Substitutions in a nanobody designed against bacteriohemerythrin

An arginine in a loop stood out at the otherwise largely helical site chosen on the target, bacteriohemerythrin from Niveibacterium. The helices offered a mixture of charged and hydrophobic side chains to the binder, a 113-residue nanobody. All structures and effects described here were computed, and none was confirmed by experiment.

Target sequence: MKHIDWDDAFSIGVRVIDDQHRTLFTLRNDLADCCRAPEAIHSERFHDILSEMFEYSRTHFATEEAYMRSIGYPELDRHVEEHAGFIESVADLSVAIMAGRATPEAVLAFLSDWLLAHILKSDRRICDPMREPAVALDCG

Starting nanobody: DVQLVESGGGLVQPGGSLRLSCAASESGIRFYKNAWYRQGPGEQRELVAVIYALGIIDYADSVKGRFTISRDNAKNMVYLLMSNLRPEDTAVYYCNRGKLSPWGQGTQVTVSS

The predicted pose of the binder on its target:
């Protein structure tokens, strides 16, 4: 499975969040490299990187949620639910891999789909200039 | 808030079938596990079936072979096909996406001779 290169369309205009999104794509690309490696090596390395991605996602979501709270983002609760759903799904996928009920390739496809959909749809709404809020949002 | 709305319940004879539906108010059900629970009179709510994000499925022992969970990602729907129904299947059935999702009103299934 090939790398996803950073695209300016992924930017939401908040430097700390964009930097963290870049890190998530780097970790995703490291997982893709594992899927091309010899099976014995990629199994162990895949699990290690998946664990790192899981922990980094928790840190990133905390940062993103704090930012949304600081600007009074009106869809905060819905966004938090998306984050919680991802965390729960990755935990379930980790168990499924260990049980032989999922392949690394299928897990990578899930992560790739989620990251792109979440960033391009949900995260971009945080600073969407076409929004008509009852209270003005201050996006840098 | 995402709302999950259950429907398709009713009165059915033992041995009968029903299909329950769970409609989500927002897209993206492919990213979540989706589960059916039931609560009989005076009982605690119990897990009946779950379909995980990658389509892996688990059932409670009491319903294996009789119930089938499925989902339609394009329609944003989760289904529970219940076959060979028994009086002990009588309960309010709820769908849910995980511990942060609020419970809906549920849909009553009554299996009565």
């Amino acid at each position: 499975m090939k790398h996803i290169d950073w695209d300016d369309a992924f930017s939401i205009g908040v430097r700390v969040i964009d930097d963290q999104h870049r890190t998530l794509f780097t970790l995703r690309n490291d997982l893709a490299d594992c899927c091309r490696a010899p099976e014995a090596i990629h199994s162990e390395r895949f699990h290690d990187i998946l664990s790192e991605m899981f922990e980094y996602s928790r840190t990133h979501f905390a940062t993103e949620e704090a930012y949304m709270r600081s600007i009074g983002y009106p869809e905060l609760d819905r966004h938090v639910e998306e984050h919680a759903g991802f965390i729960e799904s990755v935990a379930d996928l980790s168990v499924a891999i260990m049980a032989g009920r999922a392949t690394p390739e299928a897990v990578l496809a899930f992560l790739s789909d989620w990251l792109l959909a979440h960033i391009l749809k949900s995260d971009r709404r945080i600073c969407d200039p076409m929004r008509e809020p009852a209270v003005a949002l201050d996006c840098g | 808030d995402v709302q999950l709305v259950e429907s398709g319940g009713g009165l059915v004879q033992p041995g009968g079938s029903l299909r329950l539906s769970c409609a989500a108010s927002e897209s993206g059900i492919r990213f979540y596990k989706n589960a059916w629970y039931r609560q009989g009179p005076g009982e605690q709510r119990e897990l009946v079936a779950v379909i995980y994000a990658l389509g892996i499925i688990d059932y409670a022992d009491s319903v294996k072979g009789r119930f089938t969970i499925s989902r339609d990602n394009a329609k944003n729907m989760v289904y529970l096909l219940m076959s060979n129904l028994r009086p002990e299947d009588t309960a309010v059935y709820y769908c849910n996406r995980g511990k942060l999702s609020p419970w809906g009103q549920g849909t009553q299934v009554t299996v009565s001779s």

Numbering is sequential along each chain and follows no antibody scheme. In the starting model, the binder's first hypervariable loop, CDR1, lay against the helices, with Phe31 resting on target Phe110, Asp113, Trp114 and Ala117. CDR2 reached both the helices and the loop arginine, target Arg101, while CDR3 met target Ala84 through Leu100. Each mutant was made from, and compared with, the best design up to that point, termed the reference.

(1) I57T was predicted to be beneficial for binding relative to the starting design. This CDR2 residue formed a backbone hydrogen bond to target Arg101 whether it was isoleucine or threonine. Threonine kept the β-branched shape and added polarity, but the unchanged contact did not explain the gain. The mutant became the reference.

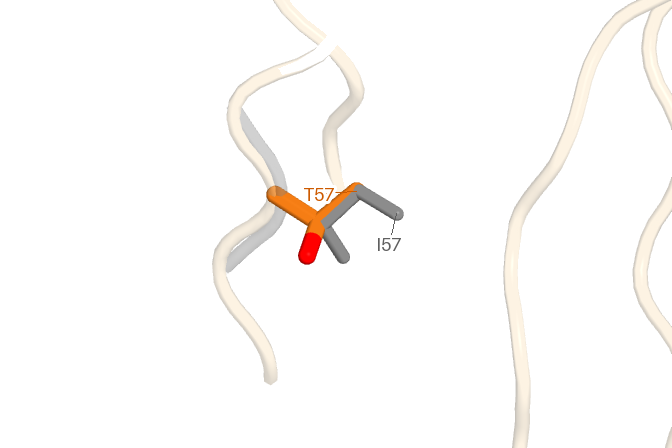
Close-up of I57T, with the old side chain in gray and the new one in orange; target residues, blue in other close-ups, are too distant to be drawn. Each close-up shows one of several predicted models, with close polar atoms joined by dashes; only those that persist from model to model count as bonds in the text.

(2) When D58S was introduced into the reference, predicted binding declined sharply. Asp58 in CDR2 had formed a salt bridge with target Arg101, whereas serine made no lasting contact with the target. A short, neutral side chain cannot supply a countercharge to arginine, which probably accounted for the loss. Asp58 was retained.

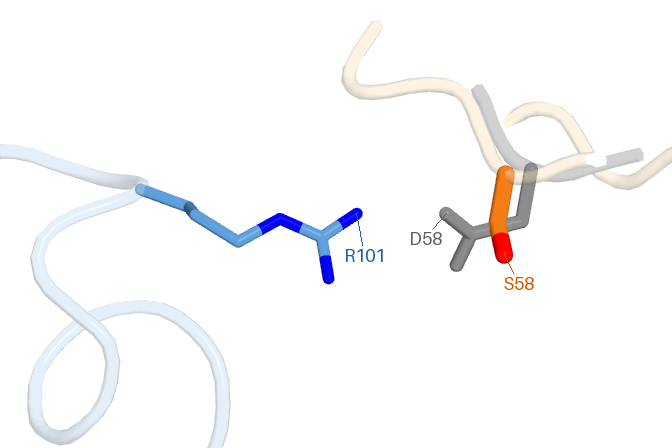
D58S beside target Arg101.

(3) The binder was changed by Y32N, and modelled binding was impaired. Tyr32 in CDR1 had lain against target Gly85, where the absence of a side chain leaves room for a ring to approach the helix. Asparagine only grazed target Gly85 and Ser89. Binder Leu100 gained a contact with target Glu81, apparently too little to compensate, and the tyrosine was kept.

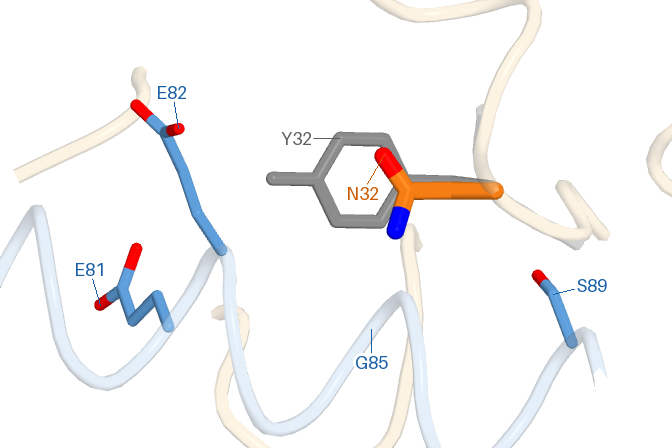
Y32N with target Glu81, Glu82, Gly85 and Ser89.

(4) In comparison to the reference, the binder carrying A53T showed essentially no change in predicted affinity. Alanine and threonine at this CDR2 position both rested against target Phe110. The site thus seemed to accommodate a slightly larger side chain without profiting from it. The substitution was not carried forward.

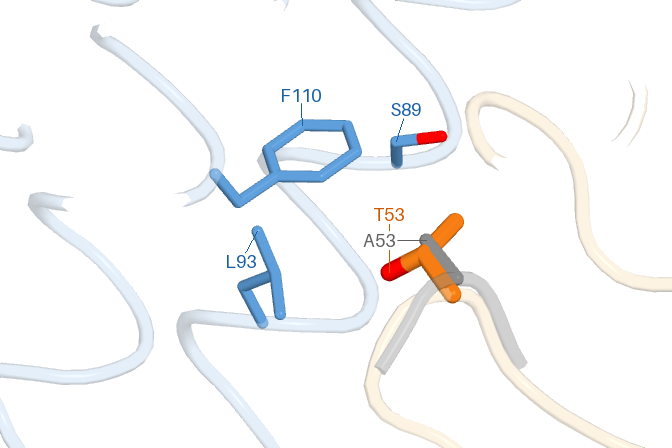
A53T with target Ser89, Leu93 and Phe110.

(5) Binding after L54R was computed to be much weaker. Leu54 in CDR2 had nestled among target Leu93, Ala106 and Val107. The mutant could not be placed reliably on the target, so its contacts remained unknown. The cost of bringing a long, charged side chain into a nonpolar patch was a plausible cause. The reference was unchanged.

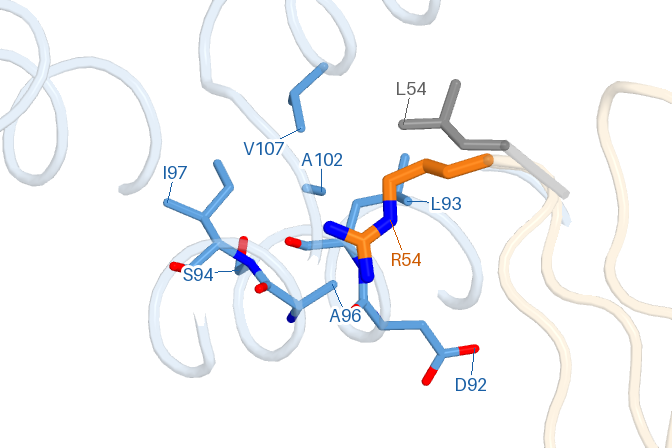
L54R, superimposed on the earlier design's pose, with target Asp92, Leu93, Ser94, Ala96, Ile97, Ala102 and Val107.

(6) I56V was expected, relative to the reference, to be detrimental to binding. Ile56 in CDR2 leaned on target Arg101, and valine did the same. Being one carbon smaller, valine may have covered less of the arginine side chain, although no contact was lost outright. Isoleucine was retained.

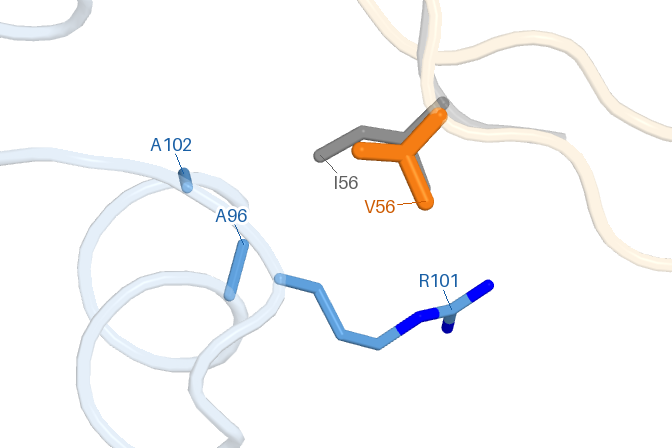
I56V with target Ala96, Arg101 and Ala102.

(7) When L54W was introduced, modelled binding fell steeply. Tryptophan kept leucine's contact with target Leu93 but exchanged target Ala106 and Val107 for Asp92 and Ala96. Binder Phe31 also lost its packing against target Phe110. The indole was probably too bulky for the space that leucine filled, suggesting that fit mattered here as well as hydrophobicity. Leu54 stayed.

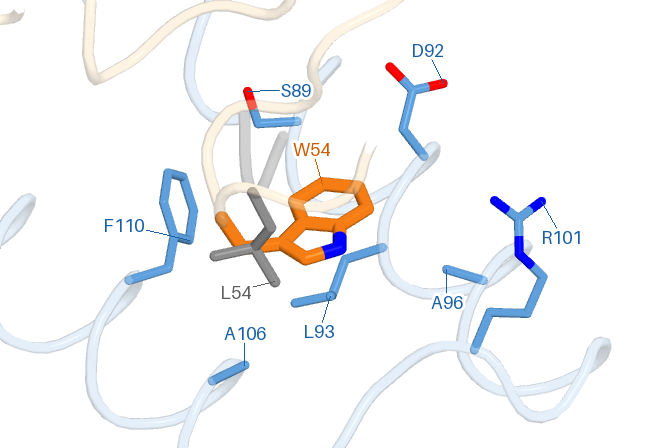
L54W with target Ser89, Asp92, Leu93, Ala96, Arg101, Ala106 and Phe110.

(8) The binder was altered by R30V, and a large impairment of predicted binding followed. Arg30 in CDR1 had formed a salt bridge with target Asp113. Valine had neither the charge nor the reach for that pairing and only brushed target Phe110. Loss of the ion pair was a likely contributor, and the mutant was set aside.

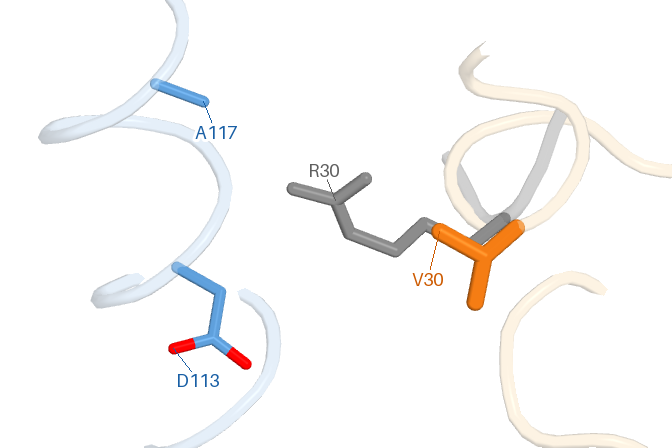
R30V with target Asp113 and Ala117.

(9) Compared with the reference, the binder carrying R30S showed a loss of predicted affinity. Serine likewise gave up the salt bridge to target Asp113 and made only marginal contact with target Phe110. Both replacements pointed to the value of the arginine, which was kept, but the contacts did not explain why serine cost less than valine.

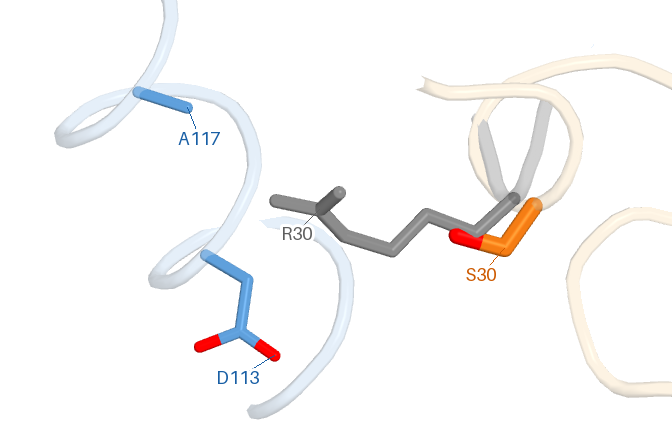
R30S with target Asp113 and Ala117.

(10) Binding after I56N was predicted to be weaker. Asparagine still lay against target Arg101, but binder Thr57 lost its backbone hydrogen bond to that residue, and binder Leu54 lost contact with target Val107. Together with the valine result, this suggested that isoleucine's full nonpolar bulk helped seat CDR2. The reference stood.

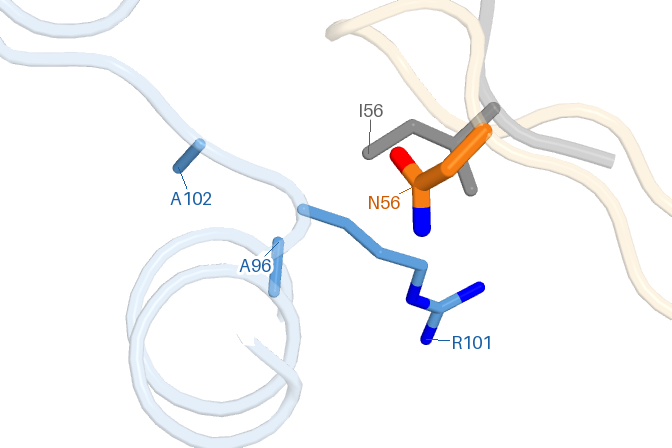
I56N with target Ala96, Arg101 and Ala102.

(11) K99V was predicted to benefit binding relative to the reference. Lys99 in CDR3 had made no persistent contact with the target, despite the acidic residues on that surface. Valine packed against target Glu88 and formed a backbone hydrogen bond to it, while binder Leu100 gained contacts with target Val80 and Glu81. The compact, branched residue may have let the loop settle closer to the helix. K99V joined I57T in the reference.

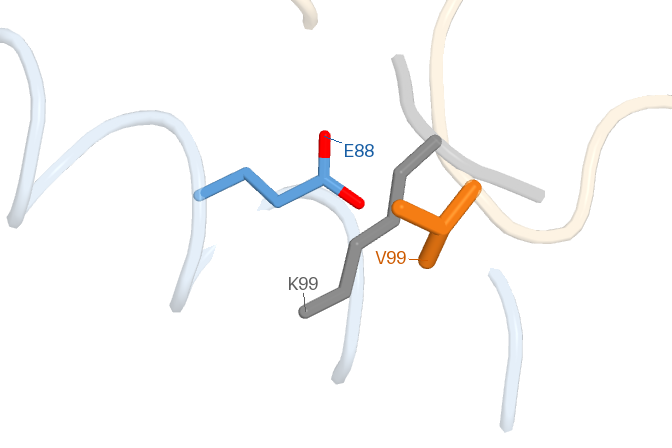
K99V beside target Glu88.

(12) When D58Y was introduced into this reference, computed binding declined greatly. The substitution removed the carboxylate that paired with target Arg101 and put a large, neutral ring in its place. No dependable arrangement of the complex was obtained, so the effects of lost charge and added bulk could not be separated. Asp58 was kept.

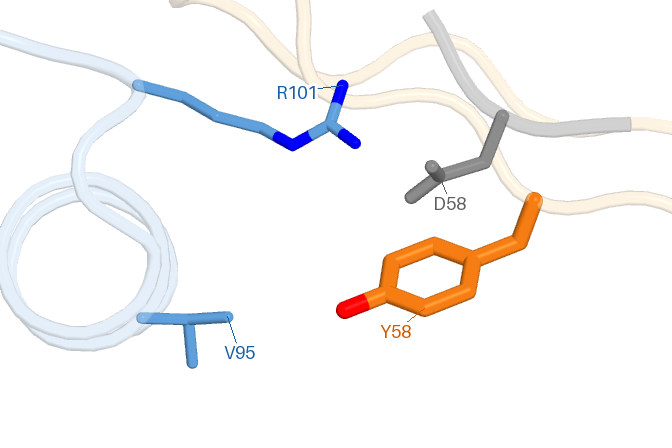
D58Y with target Val95 and Arg101.

(13) The binder was changed by D58S, now in the presence of Val99, and predicted binding was severely impaired. As before, the salt bridge to target Arg101 disappeared and serine found no stable partner. The added CDR3 contacts apparently did not make the CDR2 ion pair dispensable. The mutant was discarded.

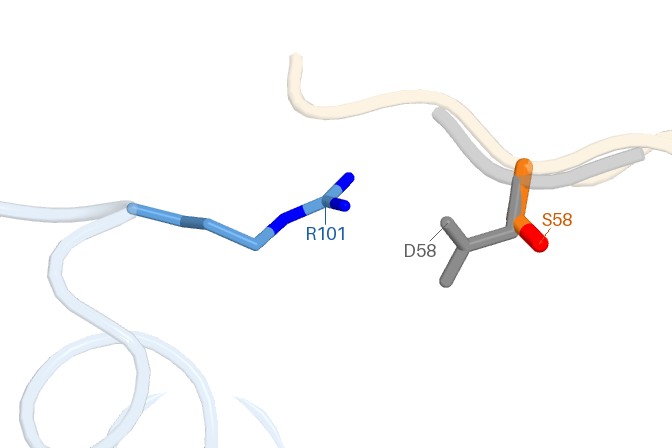
D58S beside target Arg101.

(14) In comparison to the reference, the binder carrying S101H showed a gain in predicted affinity. Binder Ser101, in CDR3, had scarcely reached target Glu81, whereas histidine packed against it and formed a hydrogen bond. The imidazole's greater reach and ability to donate a hydrogen bond probably suited the glutamate, outweighing the loss of binder Leu100's contact with the same residue. S101H was added to the reference.

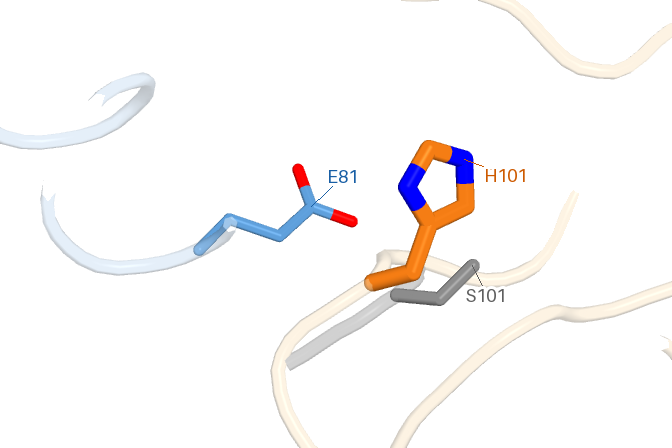
S101H beside target Glu81.

(15) Binding after D58E was modelled as weaker. Glutamate preserved both the negative charge and the salt bridge to target Arg101, and the penalty was smaller than those seen with serine or tyrosine. The contacts alone did not account for the loss, though the extra methylene may have made the pairing more flexible or less well aligned. Aspartate was retained.

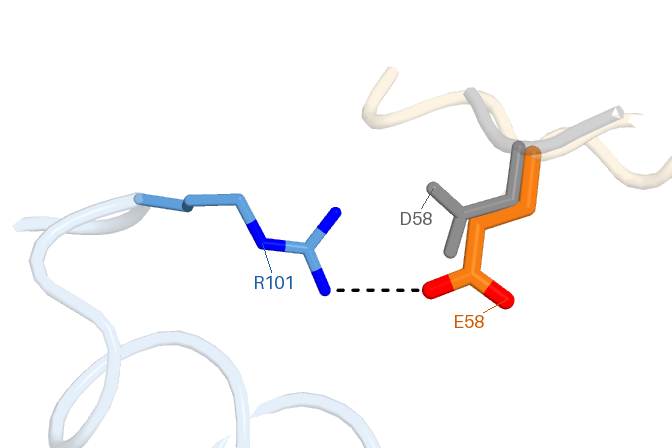
D58E beside target Arg101.

(16) I56V, made in the reference that now included Val99 and His101, was predicted to be detrimental to binding. Valine again preserved isoleucine's contact with target Arg101. The same result in two backgrounds supported a preference for the larger side chain, perhaps because it packed more closely. The substitution was not adopted.

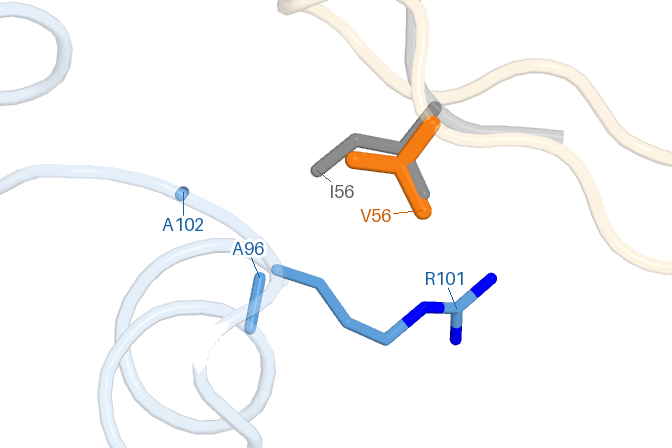
I56V with target Ala96, Arg101 and Ala102.

The best design overall carried I57T/K99V/S101H. It was predicted to bind far better than the starting nanobody, and its interface was modelled with confidence.

Final sequence: DVQLVESGGGLVQPGGSLRLSCAASESGIRFYKNAWYRQGPGEQRELVAVIYALGITDYADSVKGRFTISRDNAKNMVYLLMSNLRPEDTAVYYCNRGVLHPWGQGTQVTVSS

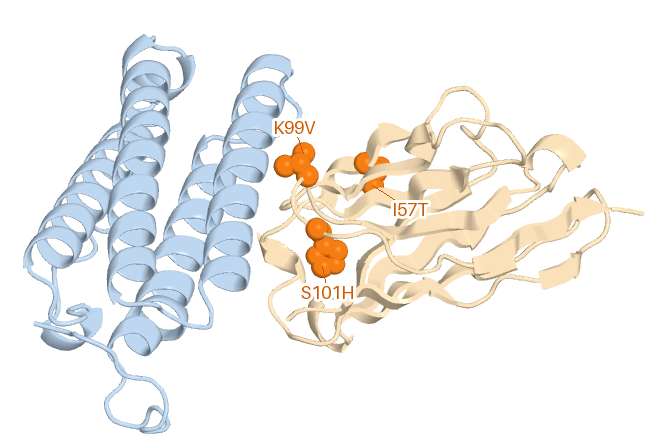
The whole final complex, with the target in pale blue, the binder in pale orange and the side chains that differ from the start as orange spheres.

Taken together, the predictions favored a binder that held target Arg101 in three ways: a salt bridge from Asp58, nonpolar packing from Ile56 and a backbone hydrogen bond from position 57, where threonine was preferred to isoleucine. On the helices, they favored binder Leu54 against target Leu93, Ala106 and Val107, binder Arg30 opposite target Asp113, and the ring of binder Tyr32 over target Gly85. Binder position 53 accepted either alanine or threonine. In CDR3, they favored residues that engaged the acidic helix directly, namely a compact valine at 99 against target Glu88 and a hydrogen-bonding histidine at 101 against target Glu81.

The final model also included the packing of binder Phe31 and salt bridges from binder Glu26, Lys33 and Arg97 to target Arg78, Asp92 and Glu81, respectively, although these positions were not varied. The predictions weighed most heavily against removing the charge at binder position 58, placing valine at 30, or putting a charged or oversized side chain at 54. Less strongly, they disfavored serine at 30, asparagine at 32, a smaller or polar residue at 56 and a longer acid at 58.